The target was a plasmid stabilization protein from Aquimarina, possibly a single domain of it. The site covered strands of the target, a loop between them, neighbouring helices and the C-terminal stretch.

Target sequence: MVLKTALQFAKDFKSIKDVSLRHKVKHVLESLKTAKSVNDVPHFKKINGNDKAYKMGIGFYYLVGIITSEQEITLMRLLHRDQVLQVIKNT

Starting nanobody (VHH): EVQLLESGGGLVQPGGSLRLSCAASGRISSDDIMAWFRQAPGKERELVSEIASFGDTRYADSVKGRFTISRDNSKNTLYLQMNSLKPEDTAVYYCNAYVVEGLRGVRYWGQGTLVTVSS

Every structure and every effect on binding here was computed by a model, and none was measured. Numbering runs sequentially along each chain and follows no antibody scheme. Each round edited the best nanobody so far, called the template. Edited residues always belong to the binder, and their contact partners to the target.

## Round 1: Tyr98Leu/Arg104Met

In CDR3, Tyr98 lay against target Tyr62, Arg81 and Gln86 and hydrogen-bonded to the Arg81 backbone, while Arg104 touched Leu85. Given these edits, the model expected essentially unaltered binding, and the template stayed. Leu98 kept only its packing with Arg81 and Gln86, and Met104 grazed the surface. New hydrogen bonds from the backbone of binder Asp31 and Val100 may have offset the losses.

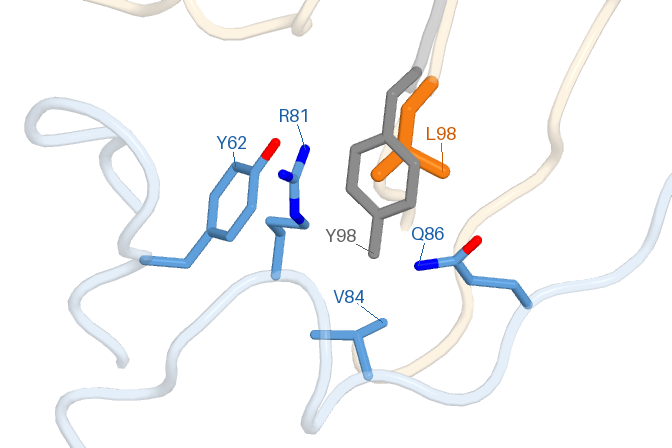
Tyr98Leu, with the old side chain gray, the new one orange, and target Tyr62, Arg81, Val84 and Gln86 blue. Dashes in these pictures mark polar contacts in a single prediction; the text counts only contacts that most of the models share.

## Round 2: Glu50Trp/Gly105Ser/Val106Phe

Glu50 in CDR2 touched target Phe60 and formed a salt bridge with Arg81. In CDR3, Gly105 paired backbone to backbone with Leu85 and Val87, and Val106 touched Lys89. All told, the variant was predicted to bind far more weakly. It had no reliable pose, though losing the salt bridge and adding bulk were plausible causes.

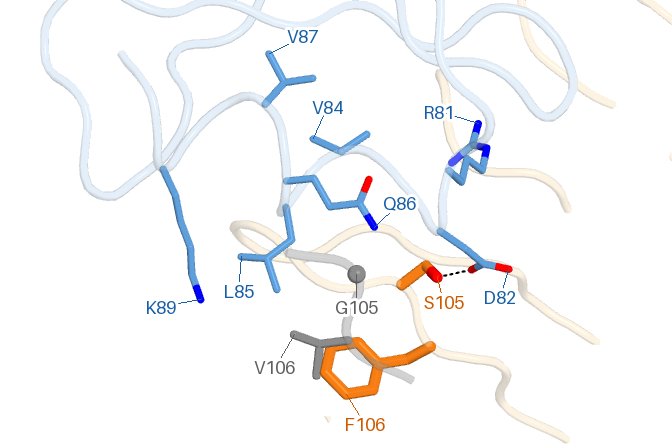
Gly105Ser/Val106Phe with target Leu85, Val87 and Lys89.

## Round 3: Tyr98Asp/Gly105Ser

Tyr98 sat among target Tyr62, Arg81 and Gln86, and Gly105 ran along Leu85 and Val87. Introduced into the template, the pair produced a loss in predicted binding. The model could not place this variant with confidence. Aspartate might attract Arg81, but probably could not replace a ring's packing, and serine may have disturbed the backbone pairing.

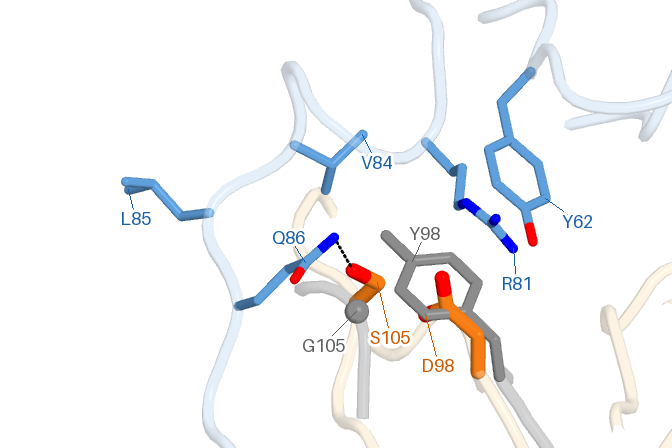
Tyr98Asp/Gly105Ser with target Tyr62, Arg81, Leu85 and Gln86.

## Round 4: Arg58Lys/Arg107Tyr

Both arginines lay near the like charge of target Arg81. Arg58 in CDR2 also touched Phe60, and Arg107 in CDR3 paired with the backbone of Val87 and Lys89. With these edits, the model expected improved binding, and the variant became the template. Tyr107 kept the pairing and added packing against Gln86, while Lys58 behaved much as arginine had. Relief of repulsion at 107 was a likely reason, although neither edit was tested alone.

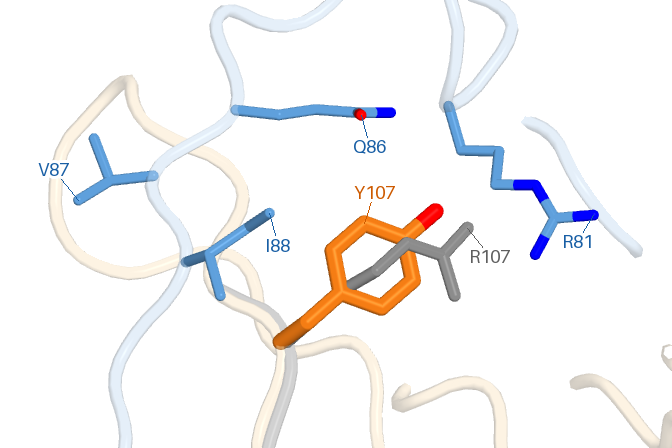
Arg107Tyr with target Arg81, Gln86, Val87 and Ile88.

## Round 5: Arg104Glu/Gly105Glu/Tyr107Asp

Arg104 brushed target Val84, Leu85 and Val87. Gly105 and Tyr107 supplied backbone pairing, with Tyr107 also resting on Gln86. Overall, this variant bound far more weakly in the model, and no dependable pose emerged. Acidic residues might seem suited to Arg81 and Lys89, but clustering them at the expense of a glycine and a ring may have unsettled the loop.

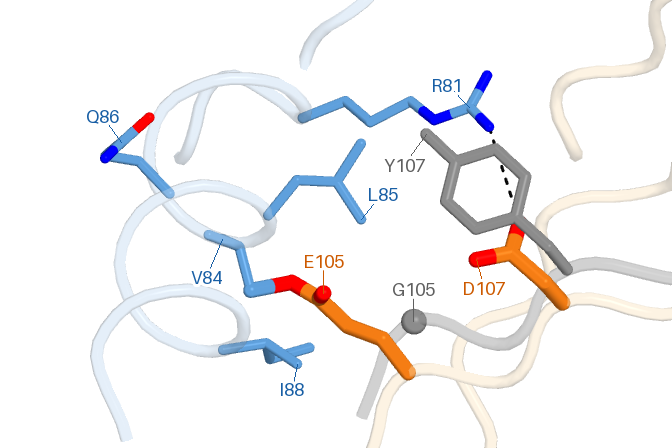
Gly105Glu/Tyr107Asp with target Arg81, Leu85 and Gln86.

## Round 6: Arg27Thr/Ser53Gln/Arg104Tyr

Arg27 in CDR1 grazed target Asn48, and Arg104 lay loosely by Leu85. Ser53 in CDR2 hydrogen-bonded to the backbone of Gly57, Ile58 and Gly59. Placed in the template, the edits lowered computed binding. Thr27 made no lasting contact, Tyr104 settled on Leu85 and Val87, and Gln53 traded the backbone bonds for one to His43. Glutamine was probably too long to take over serine's role.

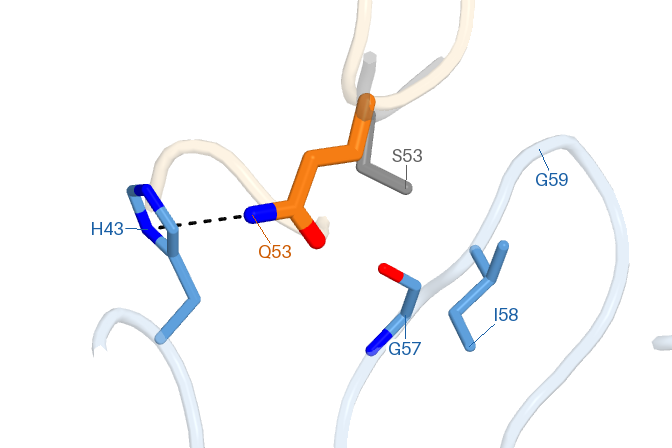
Ser53Gln with target His43, Gly57, Ile58 and Gly59.

## Round 7: Ser53Thr/Lys58Glu

Ser53 held the target backbone from Gly57 to Gly59, and Lys58 lay on Phe60 near Arg81. Given this pair, the model expected diminished binding. Thr53 still touched Gly57 but lost the hydrogen bonds, perhaps because its extra methyl misdirected the hydroxyl. Glu58 stayed on Phe60 without forming a salt bridge to Arg81.

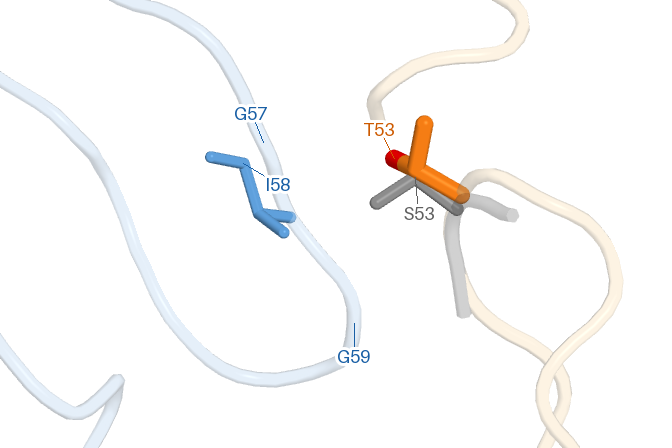
Ser53Thr with target Gly57, Ile58 and Gly59.

## Round 8: Tyr98Gln/Arg104Lys/Gly105Pro

Tyr98 contacted target Tyr62, Arg81 and Gln86, Arg104 skimmed the surface, and Gly105 paired with Leu85 and Val87. Taken together, the edits gave a weaker predicted binder. Gln98 hydrogen-bonded to Arg81 but lost the ring's packing, and Lys104 had no stable partner. Pro105 touched Val84 and Leu85 without pairing, probably because proline lacks a backbone NH to donate.

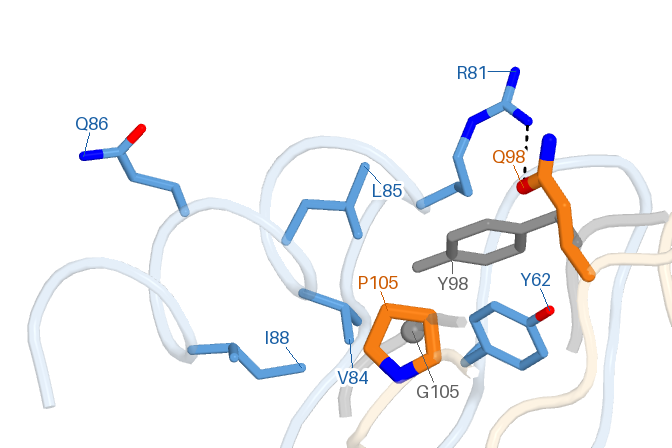
Tyr98Gln/Gly105Pro with target Tyr62, Arg81, Val84 and Leu85.

## Round 9: Ser29Lys/Ala52Met/Tyr107Trp

Ser29 just reached target Lys45, Ala52 sat against Gly59 and Phe60, and Tyr107 lay on Gln86. Introduced into the template, these edits produced a large loss in modelled binding. The pose was too uncertain to show why. Methionine may have crowded the loop where alanine fitted, though the other edits could also have contributed.

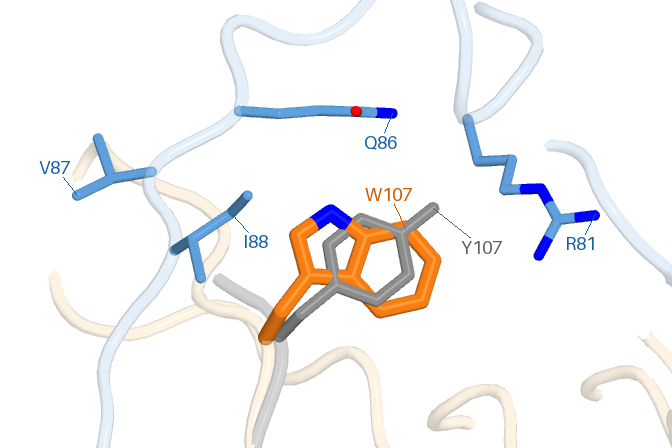
Tyr107Trp, with the variant laid onto the template's pose, beside target Arg81, Gln86, Val87 and Ile88.

## Round 10: Gly105Ser/Val106Thr/Tyr107His

This CDR3 segment paired with the backbone of target Leu85, Val87 and Lys89, and its side chains covered Lys89 and Gln86. With the edits in place, the model expected reduced binding. The pairing disappeared: Ser105 only brushed Leu85, and Thr106 and His107 held no consistent contact. The more polar segment seemed less able to lie along the target.

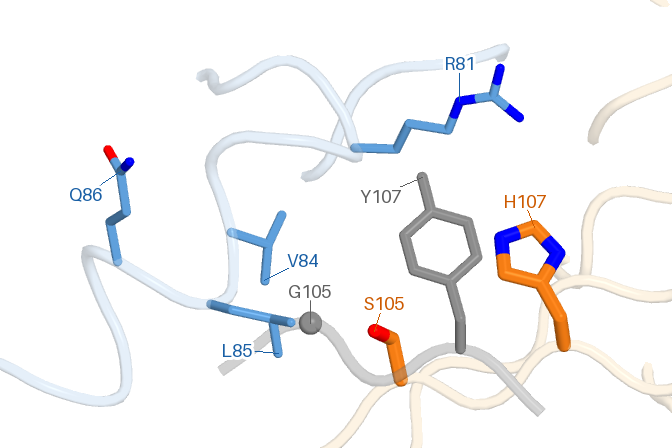
Gly105Ser/Tyr107His with target Arg81, Val84, Leu85 and Gln86.

## Round 11: Ala52Ser/Val100Glu

Ala52 touched target Gly59 and Phe60, and Val100 in CDR3 touched Lys55 and Tyr62. All told, the variant was computed to bind far more weakly. Its placement was unreliable. Both edits put polar groups beside aromatic rings, where the cost of shedding water may have outweighed any attraction between Glu100 and target Lys55.

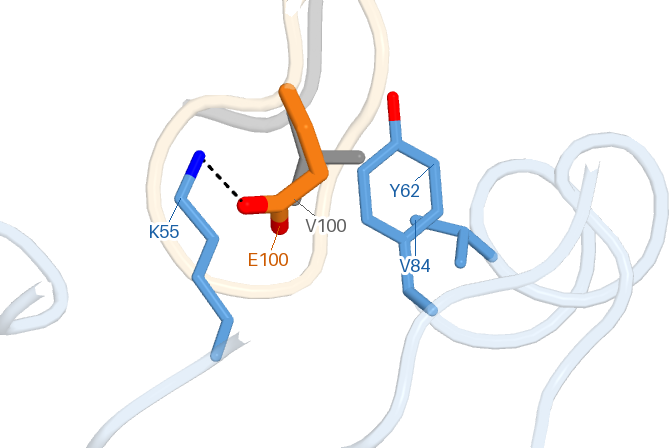
Val100Glu with target Lys55, Tyr62 and Val84.

## Round 12: Tyr107Glu/Tyr108Gly

Tyr107 covered target Gln86 and paired with Val87 and Lys89, while Tyr108 leaned on Lys89. Added to the template, the edits caused a large drop in predicted binding. The model settled on no clear pose. Removing both rings probably cost packing, and glycine may have loosened the end of CDR3.

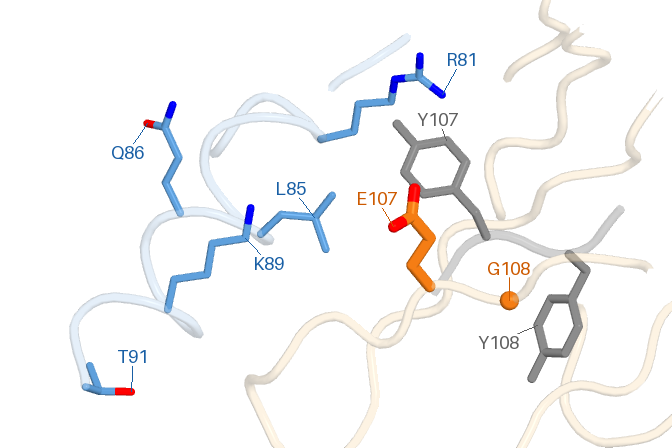
Tyr107Glu/Tyr108Gly with target Arg81, Gln86, Lys89 and Thr91.

## Round 13: Tyr98Ile/Val106Thr

Tyr98 spanned target Tyr62, Arg81 and Gln86, and Val106 rested on Lys89. Given these edits, the model expected greatly diminished binding. Ile98 packed only against Arg81, with its backbone bonding to Tyr62, and Thr106 let go of Lys89. Binder Ser53 also lost its bonds to target Ile58 and Gly59, suggesting a wider shift that new CDR1 contacts did not repay.

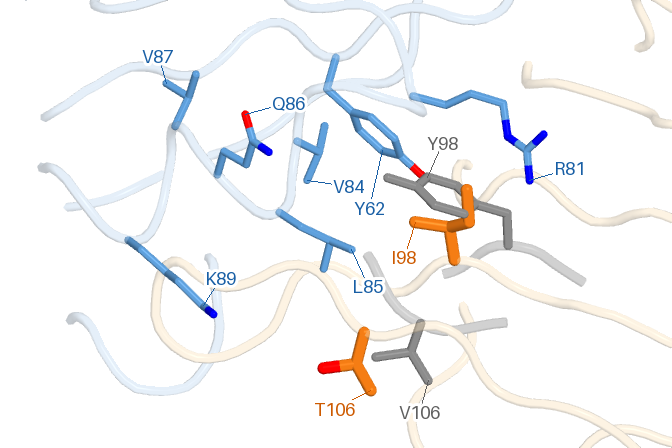
Tyr98Ile/Val106Thr with target Tyr62, Arg81, Gln86 and Lys89.

## Round 14: Ser30Phe/Thr57Met/Glu101Gly

Ser30 in CDR1 hydrogen-bonded to target His43, Thr57 in CDR2 had no regular partner, and Glu101 in CDR3 grazed Lys89. Overall, the variant was predicted to bind more strongly, and it became the template. Phe30 packed against His43, Met57 brushed Phe60, and Gly101 lay lightly by Ile47, Asn48 and Lys55. The backbone of binder Val100 gained a hydrogen bond to target Lys55. The new ring and a more pliable CDR3 may both have helped.

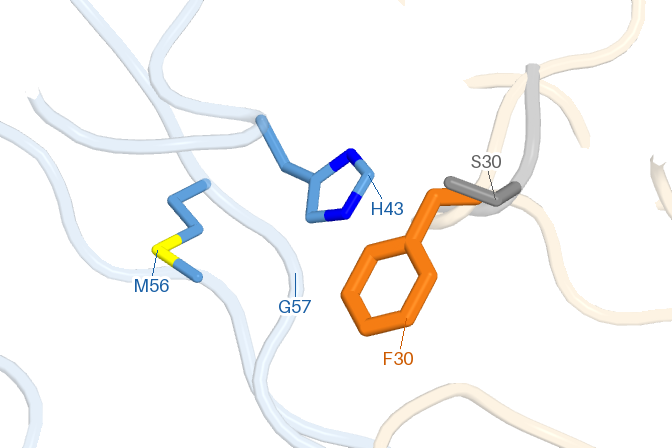
Ser30Phe with target His43, Met56 and Gly57.

## Round 15: Ser53His/Val100Tyr

Ser53 bonded to the backbone of target Gly57 and Gly59, and Val100 lay on Lys55 and Tyr62. Introduced into the template, the pair produced a loss in computed binding. Tyr100 additionally reached Val84. His53 spread over the loop and Tyr62 with different hydrogen bonds, while binder Asp31 lost its salt bridge to target Lys55 and its hold on Gly57. The larger histidine may have displaced Asp31.

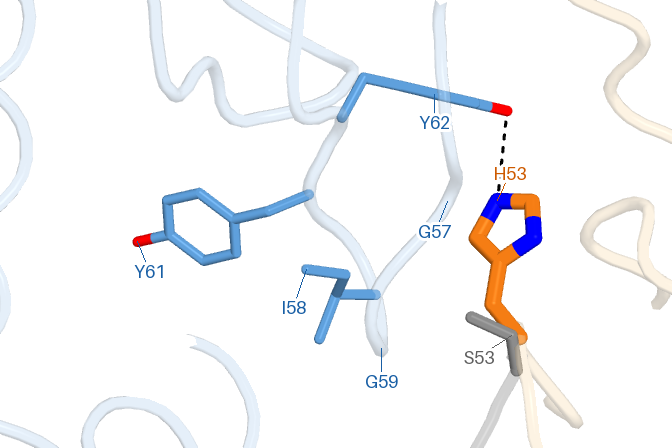
Ser53His with target Gly57, Ile58, Gly59 and Tyr62.

## Round 16: Tyr98Phe/Val100Tyr

Tyr98 touched target Tyr62, Arg81 and Gln86, by now without its hydrogen bond, and Val100 touched Lys55 and Tyr62. Given this pair, the model expected improved binding, and the variant became the template. Both new rings met Tyr62 and Val84, with Phe98 retaining Arg81 and Tyr100 retaining Lys55. As in round 15, binder Gly101 gained hydrogen bonds to target Asn48. Broader aromatic packing probably helped, and the comparison pointed to His53 as the earlier liability.

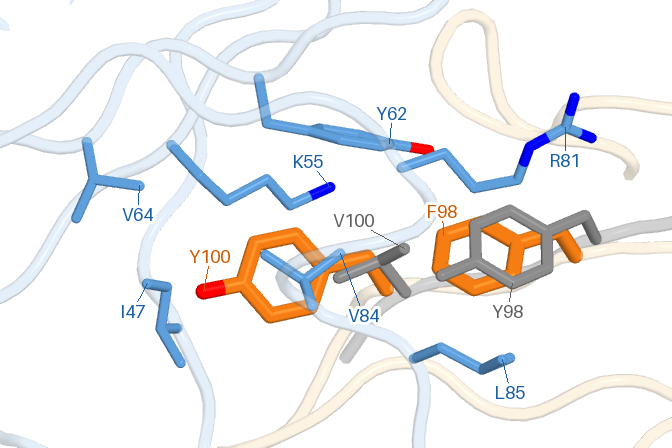
Tyr98Phe/Val100Tyr with target Lys55, Tyr62, Arg81 and Val84.

## Round 17: Phe54Trp/Asp56Phe

In CDR2, Phe54 nestled against target Lys24, Met56 and Ile58. Asp56 formed a salt bridge with Lys24 and touched Gly59 and Phe60. All told, the variant bound far more weakly in the model. Trp54 moved to His43, Gly57 and Tyr62, Phe56 lost the salt bridge, and binder Phe30 and Asp31 lost contacts. Tryptophan may have outgrown its niche just as the charge anchoring that loop was removed.

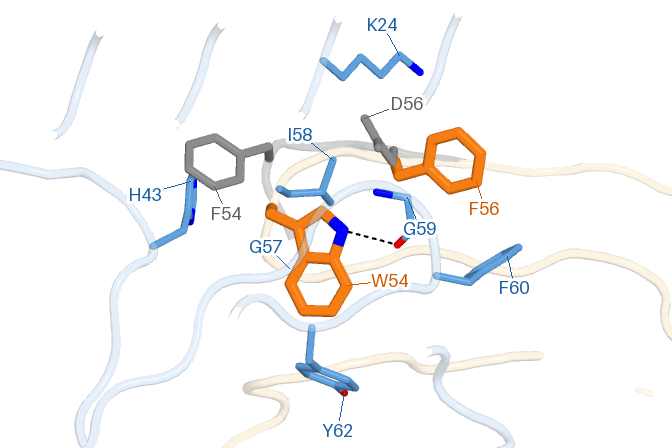
Phe54Trp/Asp56Phe, with the old binder laid onto the new pose, beside target Lys24, His43, Gly57, Phe60 and Tyr62.

## The resulting design

The best design came from round 16: EVQLLESGGGLVQPGGSLRLSCAASGRISFDDIMAWFRQAPGKERELVSEIASFGDMKYADSVKGRFTISRDNSKNTLYLQMNSLKPEDTAVYYCNAFVYGGLRGVYYWGQGTLVTVSS

It carried Ser30Phe/Thr57Met/Arg58Lys/Tyr98Phe/Val100Tyr/Glu101Gly/Arg107Tyr. Its interface was modelled with confidence, and its predicted binding was far better than that of the starting nanobody.

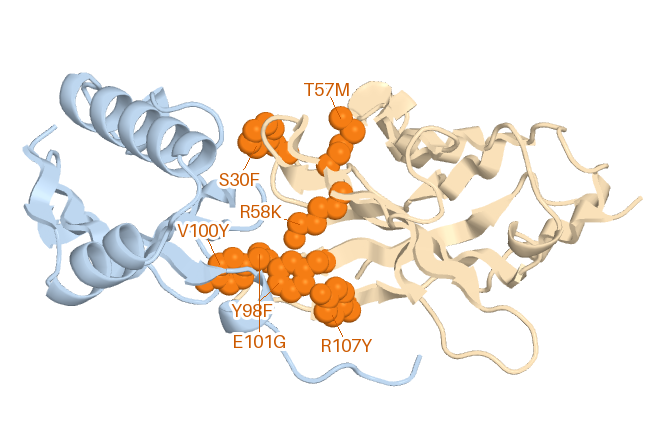
The final complex, with the target pale blue, the binder pale orange and the side chains that differ from the start as orange spheres.

## What the target wants

Because edits always came in groups, preferences at single positions are inferences. The predictions favored aromatic side chains at binder positions 98 and 100, covering target Tyr62, Val84, Lys55 and Arg81. They also favored a ring at 30 against target His43, and glycine at 101 beside Asn48.

Around the target's Gly57 to Phe60 segment, the favored binder kept a small Ala52, a Ser53 bonded to the backbone, and hydrophobic Ile33 and Phe54. Its acidic residues at the interface had specific partners: binder Asp31, Glu50 and Asp56 paired with target Lys55, Arg81 and Lys24, respectively. Binder Gly105, Val106 and Tyr107 also appeared worth keeping, although they were not among the final model's main contacts.

The predictions disfavored variants that enlarged binder positions 52 to 54, traded salt bridges for bulky rings, replaced Gly105, or put acids in place of CDR3 packing residues, even with positive target charges nearby.